Client: The target is a gene transfer agent (GTA) like protein from Methylobacteriaceae, possibly just one domain of it: MRTDTSRTAHYAEFAGRRRKFELRLGEIGELERRCGAGIGAIMLRLANHTFYGADVRETVRLGLIGGGEDLAGAEALMRYTVDGFPLSTHLQLAADILSAAVAGVEPEGNGETEGRSDAPATSPSGTAPGA

My starting minibinder has 82 residues: SRRRQVRRLRRQVRRYKRRARRLSGRMSSTARRLVRSALRIAERLLRRIDEADDDDSDEILDLIDRIRFALSIIARILRSAS

Here is the predicted structure of the unmutated complex.
Amino acid sequence: MRTDTSRTAHYAEFAGRRRKFELRLGEIGELERRCGAGIGAIMLRLANHTFYGADVRETVRLGLIGGGEDLAGAEALMRYTVDGFPLSTHLQLAADILSAAVAGVEPEGNGETEGRSDAPATSPSGTAPGA
Amino acid sequence: SRRRQVRRLRRQVRRYKRRARRLSGRMSSTARRLVRSALRIAERLLRRIDEADDDDSDEILDLIDRIRFALSIIARILRSAS
């Protein structure tokens, strides 16, 4: 049995399945080439709603490739799940993939509670502040 | 209500600013710059809400959604640093 120790992988439901997304150095290089900007600038374009279509599409596509999907499979998934839909549908997924690549993911099994861990901001709900 | 939502977002921005200062030493310089810049985006959008006409409901709701999205990016980076 193999334990996934990747600190830059993001897992999410996509196209009917839970899938692995990961941007390693090769995928980051290709992403930056295709988007014409560094990965940090791409993330800020998402946050500022000044993103290009490629910022979302290529992040998801290259994330799938780095997560193990082959080139033809990743392209087919883009055609059926992304290209026919508003890019805003996939903004959070793209941001999560980029965040994992830049800042890493939480260590598994740490046991610590942050106290003010909030849910993602898709609605105005929150956890009461902890002491 | 919309005013209650905006007040909640202001509190979250202030809370994330304080948390980012506290976690600064546990973040790379790239992560710190991203959090700082995303916080500035959220603060600018809050000012745009203050300046918007009250009857421009579509603009205000869009600004609220964009602030929430910026905060989600900040939250994920800070969680990774915790």

Where does it sit?

Consultant: Its second and third helices lie against a mostly helical patch, which includes target Met43, Leu44, Ala47 and Asn48 and a stretch from Leu91 to Ala103. The structures and binding effects here all come from computed models, not measurements.

Client: Ile41His + Arg44Ala: good idea or bad idea for binding?

Consultant: Bad idea; predicted binding drops sharply. Binder Ile41 packs against target Ala47 and Asn48, whereas histidine keeps only Asn48. Alanine cannot make binder Arg44's hydrogen bond to target Asn48. Either loss could be responsible.

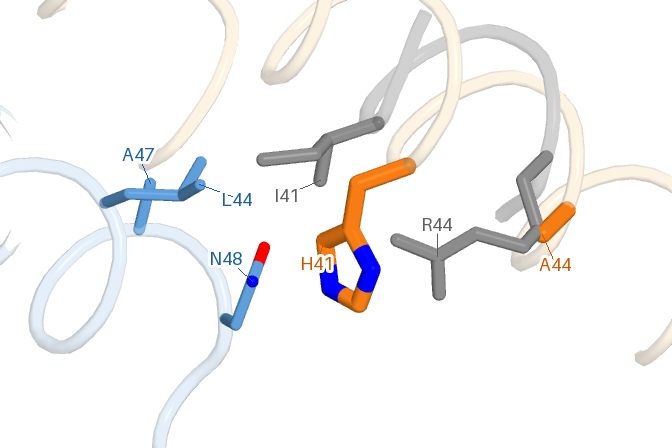
Ile41His + Arg44Ala by target Leu44, Ala47 and Asn48, with old side chains gray, new ones orange and target residues blue. Only one of the repeated predictions is pictured each time, with dashes for its possible hydrogen bonds; a bond that most other predictions lack is treated as absent in the text.

Client: Should Tyr16His be considered a gain-of-binding variant?

Consultant: No, it is predicted to be neutral. Neither ring makes a lasting target contact from this spot on the binder's first helix.

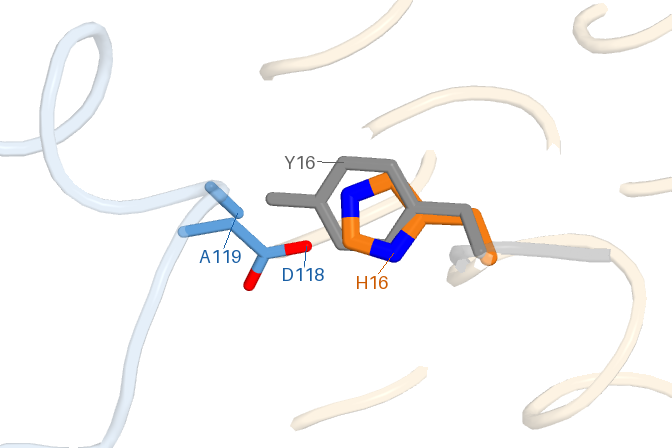
Tyr16His with target Asp118 and Ala119.

Client: After Leu34Glu + Phe69Leu, how well does this binder bind?

Consultant: Probably far less well, and the models give no reliable placement. Binder Leu34 normally rests on target Gly40, Met43, Leu44 and Val102, while binder Phe69 touches target Leu46, Ala47, His49, Leu91, Gln92 and Ala95. Putting a charge on Leu34's greasy patch could be costly, but this mutant cannot separate the substitutions.

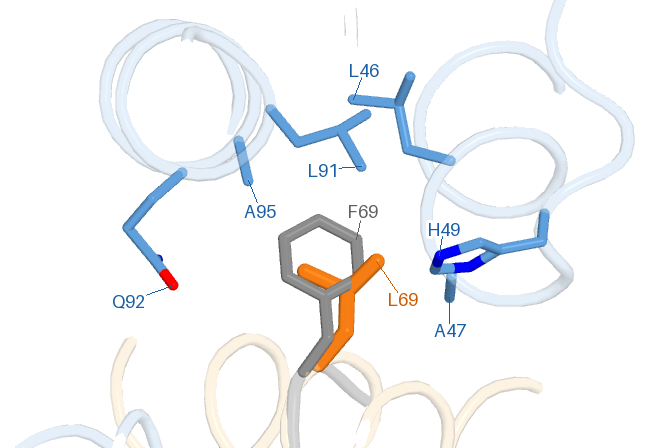
Phe69Leu laid onto the earlier pose, with target Leu46, Ala47, His49, Leu91, Gln92 and Ala95.

Client: Does Ala38Leu + Leu45Trp hold the target more firmly than the incumbent does?

Consultant: Yes, more firmly by prediction, so it replaces the starting design as the incumbent. On the binder's second helix, Ala38 only grazes target Leu44, but leucine packs against it. Binder Leu45 has no steady partner, while tryptophan reaches target Asn48. The added packing seems to outweigh contacts lost with target Val102 and Ala47 as the binder shifts, though neither substitution can take sole credit.

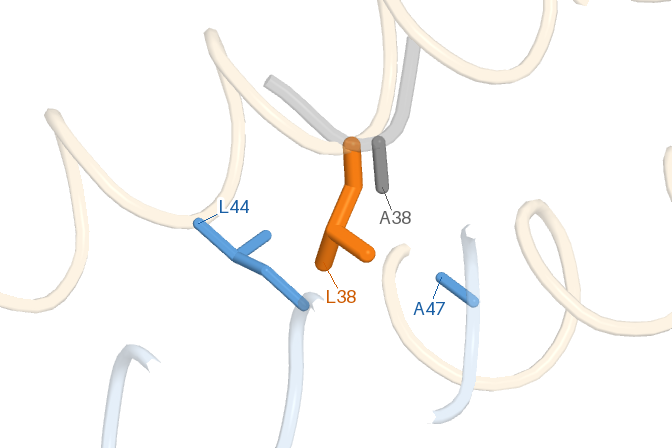
Ala38Leu with target Leu44 and Ala47.

Client: Is Asp62Glu a good idea or a bad one?

Consultant: Neither, really; predicted binding holds steady. This residue on the binder's third helix keeps its charge and gains one carbon, still without engaging the target.

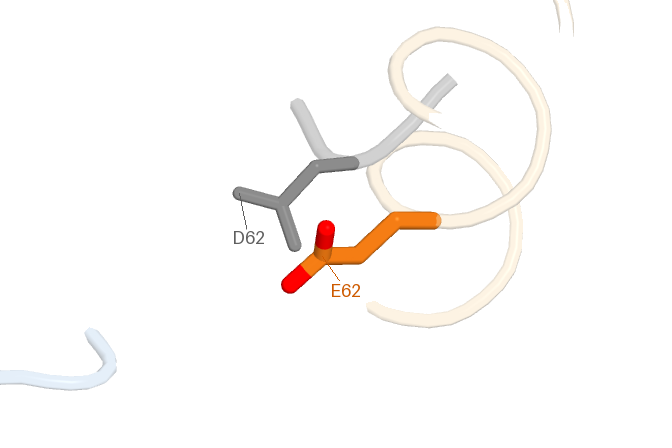
Asp62Glu, with no target residue near enough to draw.

Client: Does Leu38Phe count as a gain-of-binding variant?

Consultant: No, it is predicted to lose a great deal of binding, with no dependable pose. Binder Leu38 fits against target Leu44. Phenylalanine is also hydrophobic, but its rigid ring may be too bulky for a space that accepts alanine or leucine.

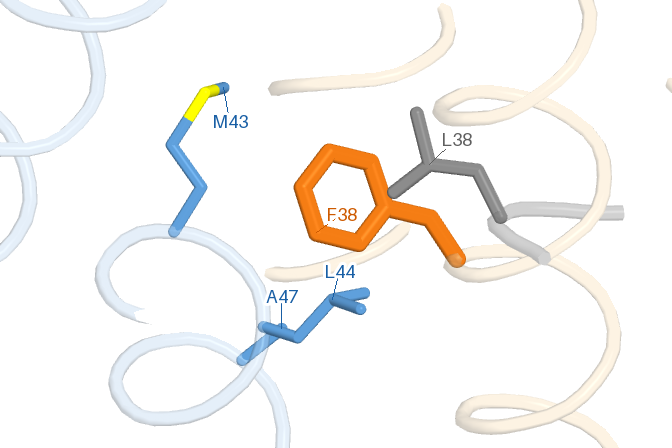
Leu38Phe with target Met43, Leu44 and Ala47.

Client: How well does it bind after Arg8His + Ile41Thr?

Consultant: Probably much less well. Binder position 8 has no steady target contact either way. At 41, the smaller, polar threonine gives up isoleucine's packing on target Ala47 and only brushes Asn48, and binder Arg44 loses its hydrogen bond to that asparagine. This points toward position 41, without isolating it.

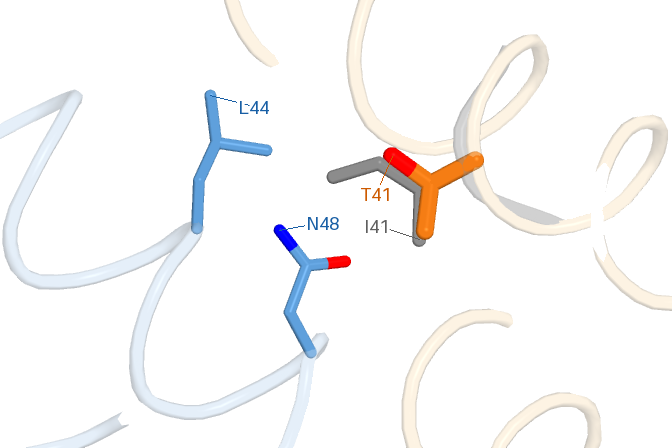
Ile41Thr, the old binder laid onto the new pose, with target Leu44 and Asn48.

Client: Does Phe69Leu alone leave the target more firmly bound?

Consultant: Yes, the prediction is firmer binding, and this becomes the incumbent. Leucine keeps the packing on target Leu46, Ala47, Leu91 and Ala95, dropping Gln92. As the binder resettles, its Arg76 trades a salt bridge with target Asp96 for a hydrogen bond to Ser99 and packing on Ala100, and its Ser80 loses a hydrogen bond to the target backbone. The smaller side chain may let the helix seat better. It also makes Leu34Glu the likelier culprit in the earlier pair, although the background has changed.

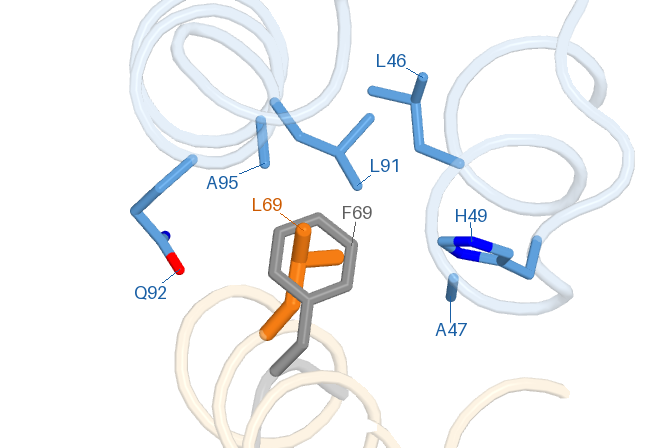
Phe69Leu with target Leu46, Ala47, His49, Leu91, Gln92 and Ala95.

Client: Arg76Leu: good or bad for binding?

Consultant: Bad; predicted binding drops. Leucine still packs on target Ser99 but loses arginine's hydrogen bond to it and the contact with Ala100. Binder Leu34 also slips off target Met43. Position 76 appears to benefit from reach and a polar tip.

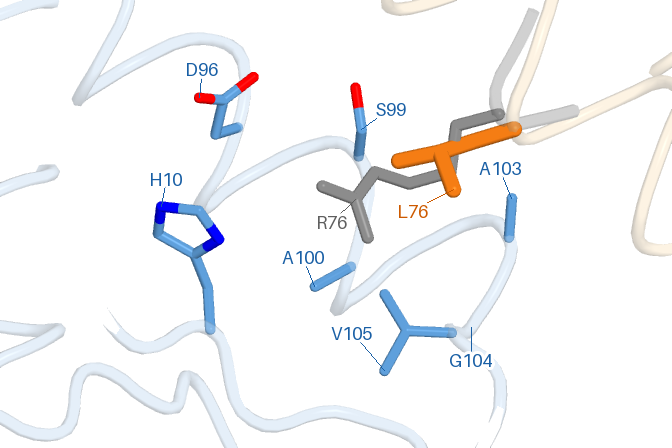
Arg76Leu with target residues including Asp96, Ser99 and Ala100.

Client: Would you class Leu38Glu as gaining binding?

Consultant: No, a large loss is predicted, and the binder finds no convincing position. Binder Leu38's partner, target Leu44, offers nothing to compensate a carboxylate for leaving water. Together with the phenylalanine result, this suggests position 38 needs to be both nonpolar and modest in size.

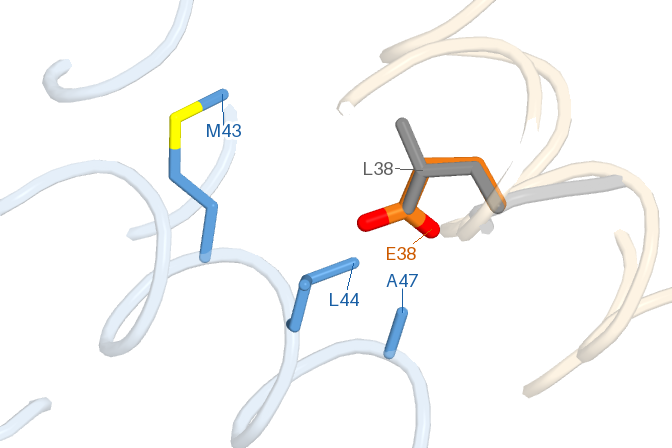
Leu38Glu laid onto the earlier pose, with target Met43, Leu44 and Ala47.

Client: After Ile73Met, how well does it bind?

Consultant: Probably better than before, making this the new incumbent. On the binder's third helix, Ile73 touches target Met43 and Ala95; methionine keeps both and adds Ala47 and Ser99. Its longer, flexible chain plausibly fills the space between the target's helices more fully. Binder Leu34 also picks up target Gly40, though binder Leu69 leaves target Ala47 and binder Arg76 loses its hydrogen bond to target Ser99.

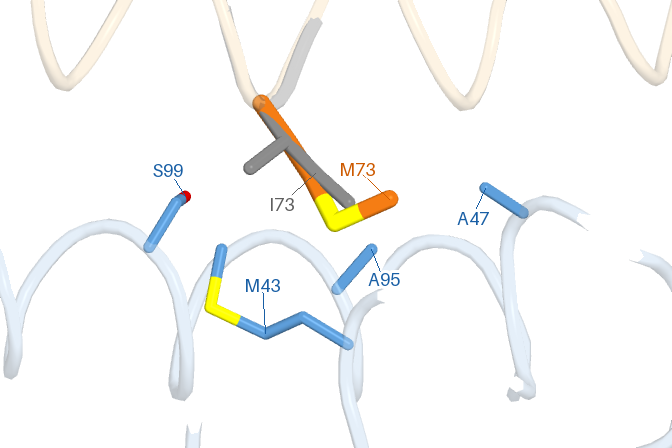
Ile73Met, the old binder laid onto the new pose, with target Met43, Ala47, Ala95 and Ser99.

Client: Is the target held more firmly with Tyr16Ile?

Consultant: No, about as firmly, according to the models. Binder Tyr16 now skims target Thr122 and Ser123, and isoleucine makes no steady contact. Such a light touch seems dispensable.

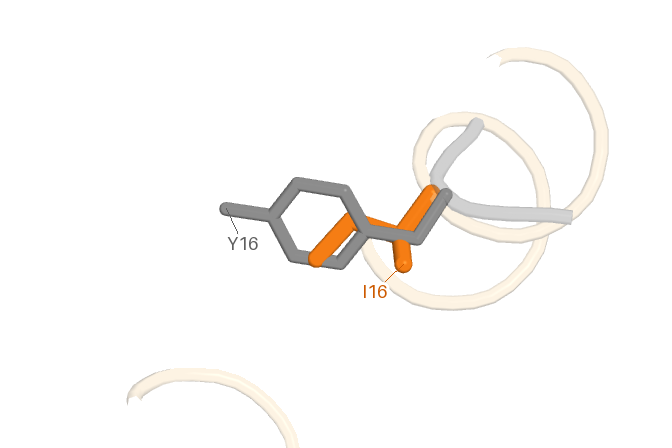
Tyr16Ile, the old binder laid onto the new pose, with no target residue near enough to draw.

Client: Good idea or bad idea: Arg68Ile + Arg79Glu?

Consultant: Bad idea; predicted affinity falls. Binder Arg68 lies against target Pro124, whereas isoleucine merely grazes target Gln92. The shifted pose also breaks binder Leu69's packing on target Gln92 and binder Arg76's hydrogen bond to target His10, both present in the incumbent. Binder position 79 has no steady contact before or after, but its charge reversal could still contribute.

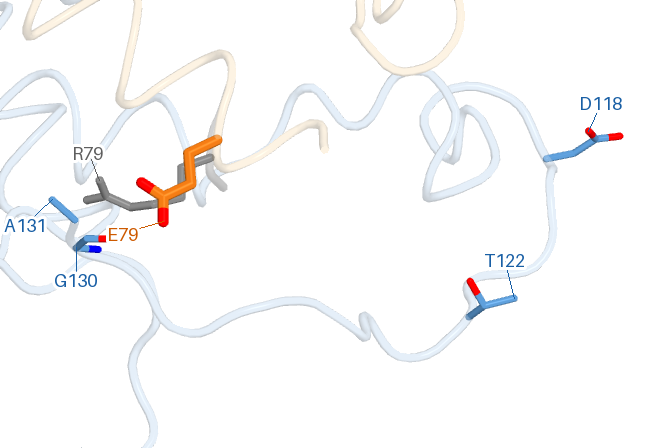
Arg79Glu with target Asp118, Thr122, Gly130 and Ala131.

Client: Is Ile41Val + Arg79His a gain-of-binding variant?

Consultant: No, predicted binding is neutral. Valine at binder position 41 loses target Leu44 but keeps Ala47 and Asn48, and binder position 79 stays unengaged. The histidine and threonine mutants both lost target Ala47, so nonpolar packing there may be what counts, though each had a second substitution.

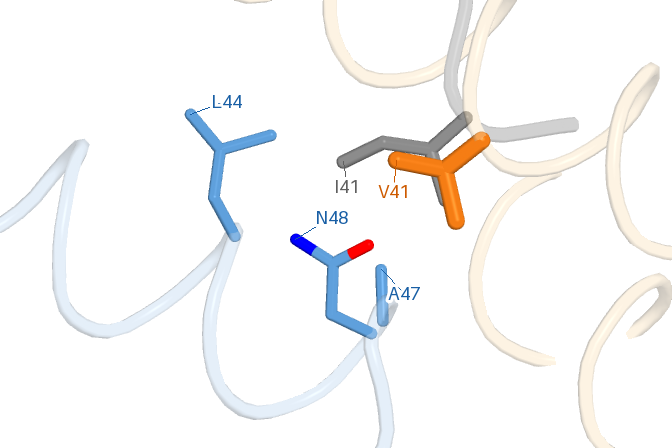
Ile41Val with target Leu44, Ala47 and Asn48.

Client: With Arg19Glu + Trp45Tyr, how well does it bind?

Consultant: Probably about as well as before. Glutamate drops binder Arg19's contact with target Pro120. Binder Trp45 packs on target Asn48 and hydrogen-bonds to the backbone of Ala47, while tyrosine hydrogen-bonds to the backbone at Ala47 and Asn48. One aromatic hydrogen-bond donor may simply stand in for another.

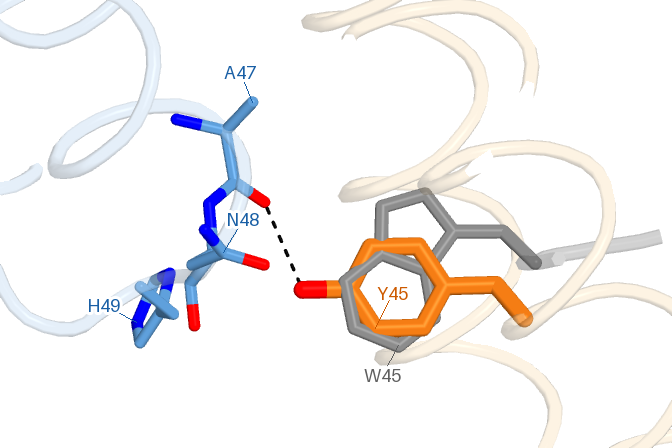
Trp45Tyr with target Ala47, Asn48 and His49.

Client: Does Arg26Phe give a firmer hold than the incumbent?

Consultant: No, the predicted hold is much the same. Binder Arg26 sits near target Arg116, and phenylalanine removes that pairing of like charges without making a steady contact. Any repulsion from this target loop is presumably weak.

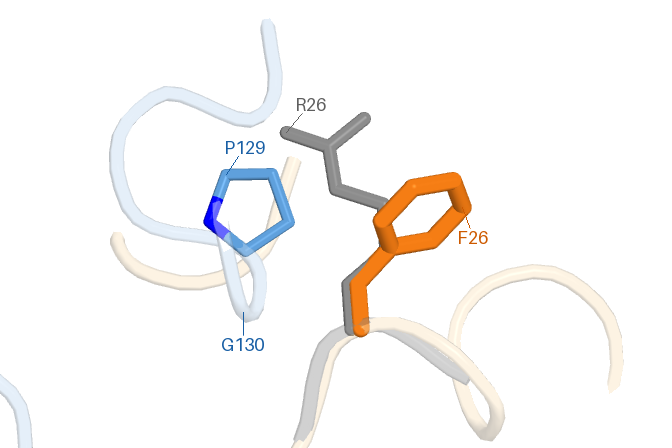
Arg26Phe, the old binder laid onto the new pose, with target Pro129 and Gly130.

Client: Arg66Tyr: good idea or bad?

Consultant: Neither; modelled binding holds steady. Binder Arg66 packs on target His49. Tyrosine does too and adds a hydrogen bond to it, while binder Leu34 regains target Val102. The contacts don't explain why these additions bring no gain.

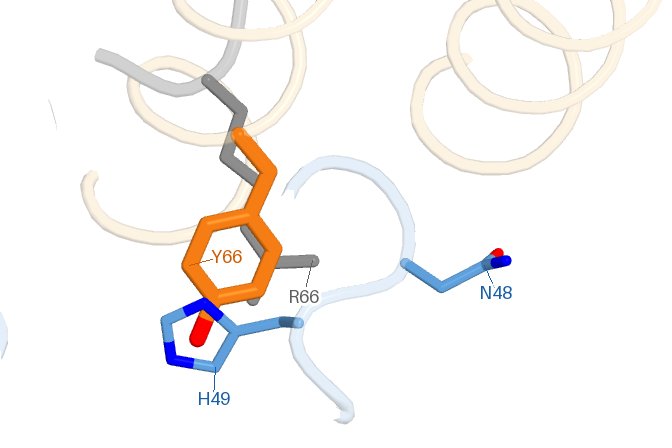
Arg66Tyr with target Asn48 and His49.

Client: Should Arg66Asn be considered a gain in binding?

Consultant: No, it is expected to be neutral. Asparagine exchanges the packing on target His49 for a hydrogen bond, and binder Leu34 again reaches target Val102. Three quite different side chains fare alike, suggesting a tolerant position.

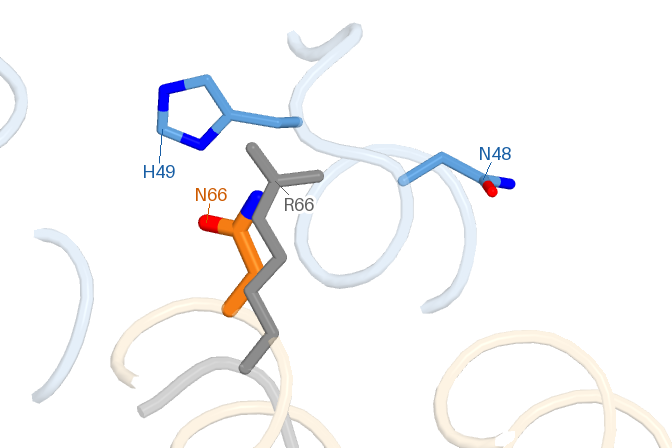
Arg66Asn with target Asn48 and His49.

Client: After Arg19Glu by itself, how well does it bind?

Consultant: Probably about as well as before. The binder's first helix loses its contact with target Pro120 at no evident cost. That suggests Trp45Tyr was also close to neutral in the earlier pair, rather than masking a loss.

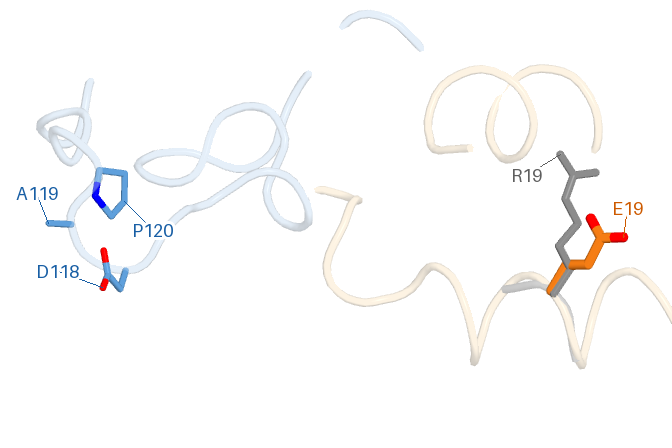
Arg19Glu with target Asp118, Ala119 and Pro120.

Client: Which design comes out best overall?

Consultant: The incumbent carrying Ala38Leu + Leu45Trp + Phe69Leu + Ile73Met. It is predicted to bind far better than the starting design, and its interface is modelled with confidence.

Its sequence is: SRRRQVRRLRRQVRRYKRRARRLSGRMSSTARRLVRSLLRIAERWLRRIDEADDDDSDEILDLIDRIRLALSMIARILRSAS

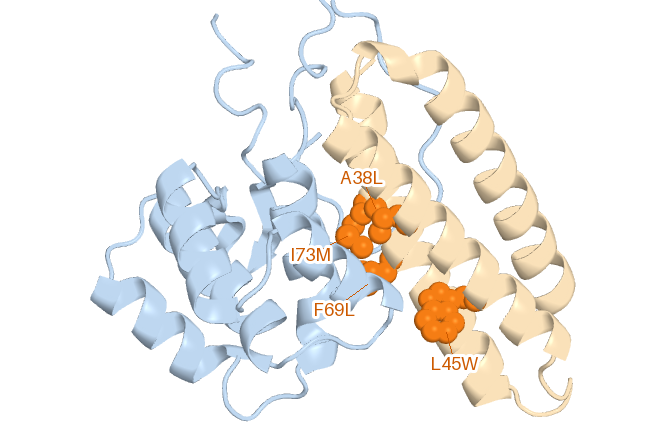
The final complex, target pale blue and binder pale orange, with side chains that differ from the start as orange spheres.

Client: So what does this target want from a binder?

Consultant: The predictions favor well-fitted nonpolar side chains on the second and third helices. Binder Leu34 and Leu38 cover the patch around target Leu44, and isoleucine or valine at 41 covers target Ala47. Leucine is preferred to phenylalanine at binder position 69, against target Leu46, Leu91 and Ala95, and methionine to isoleucine at 73, spanning target Met43, Ala47, Ala95 and Ser99.

Around that core, they favor side chains that can both pack and hydrogen-bond: tryptophan or tyrosine at binder position 45, near target Ala47 and Asn48, and arginine at 76, near target His10 and Ser99. Binder Arg44 and Arg68 look worth keeping, though the evidence comes only from paired substitutions. Binder positions 16, 19, 26, 62 and 66 tolerate the changes tried.

The predictions argue against an acid or a bulky ring at binder position 38 and against leucine at 76. Less certainly, they also advise avoiding a charge at 34 or a polar side chain at 41.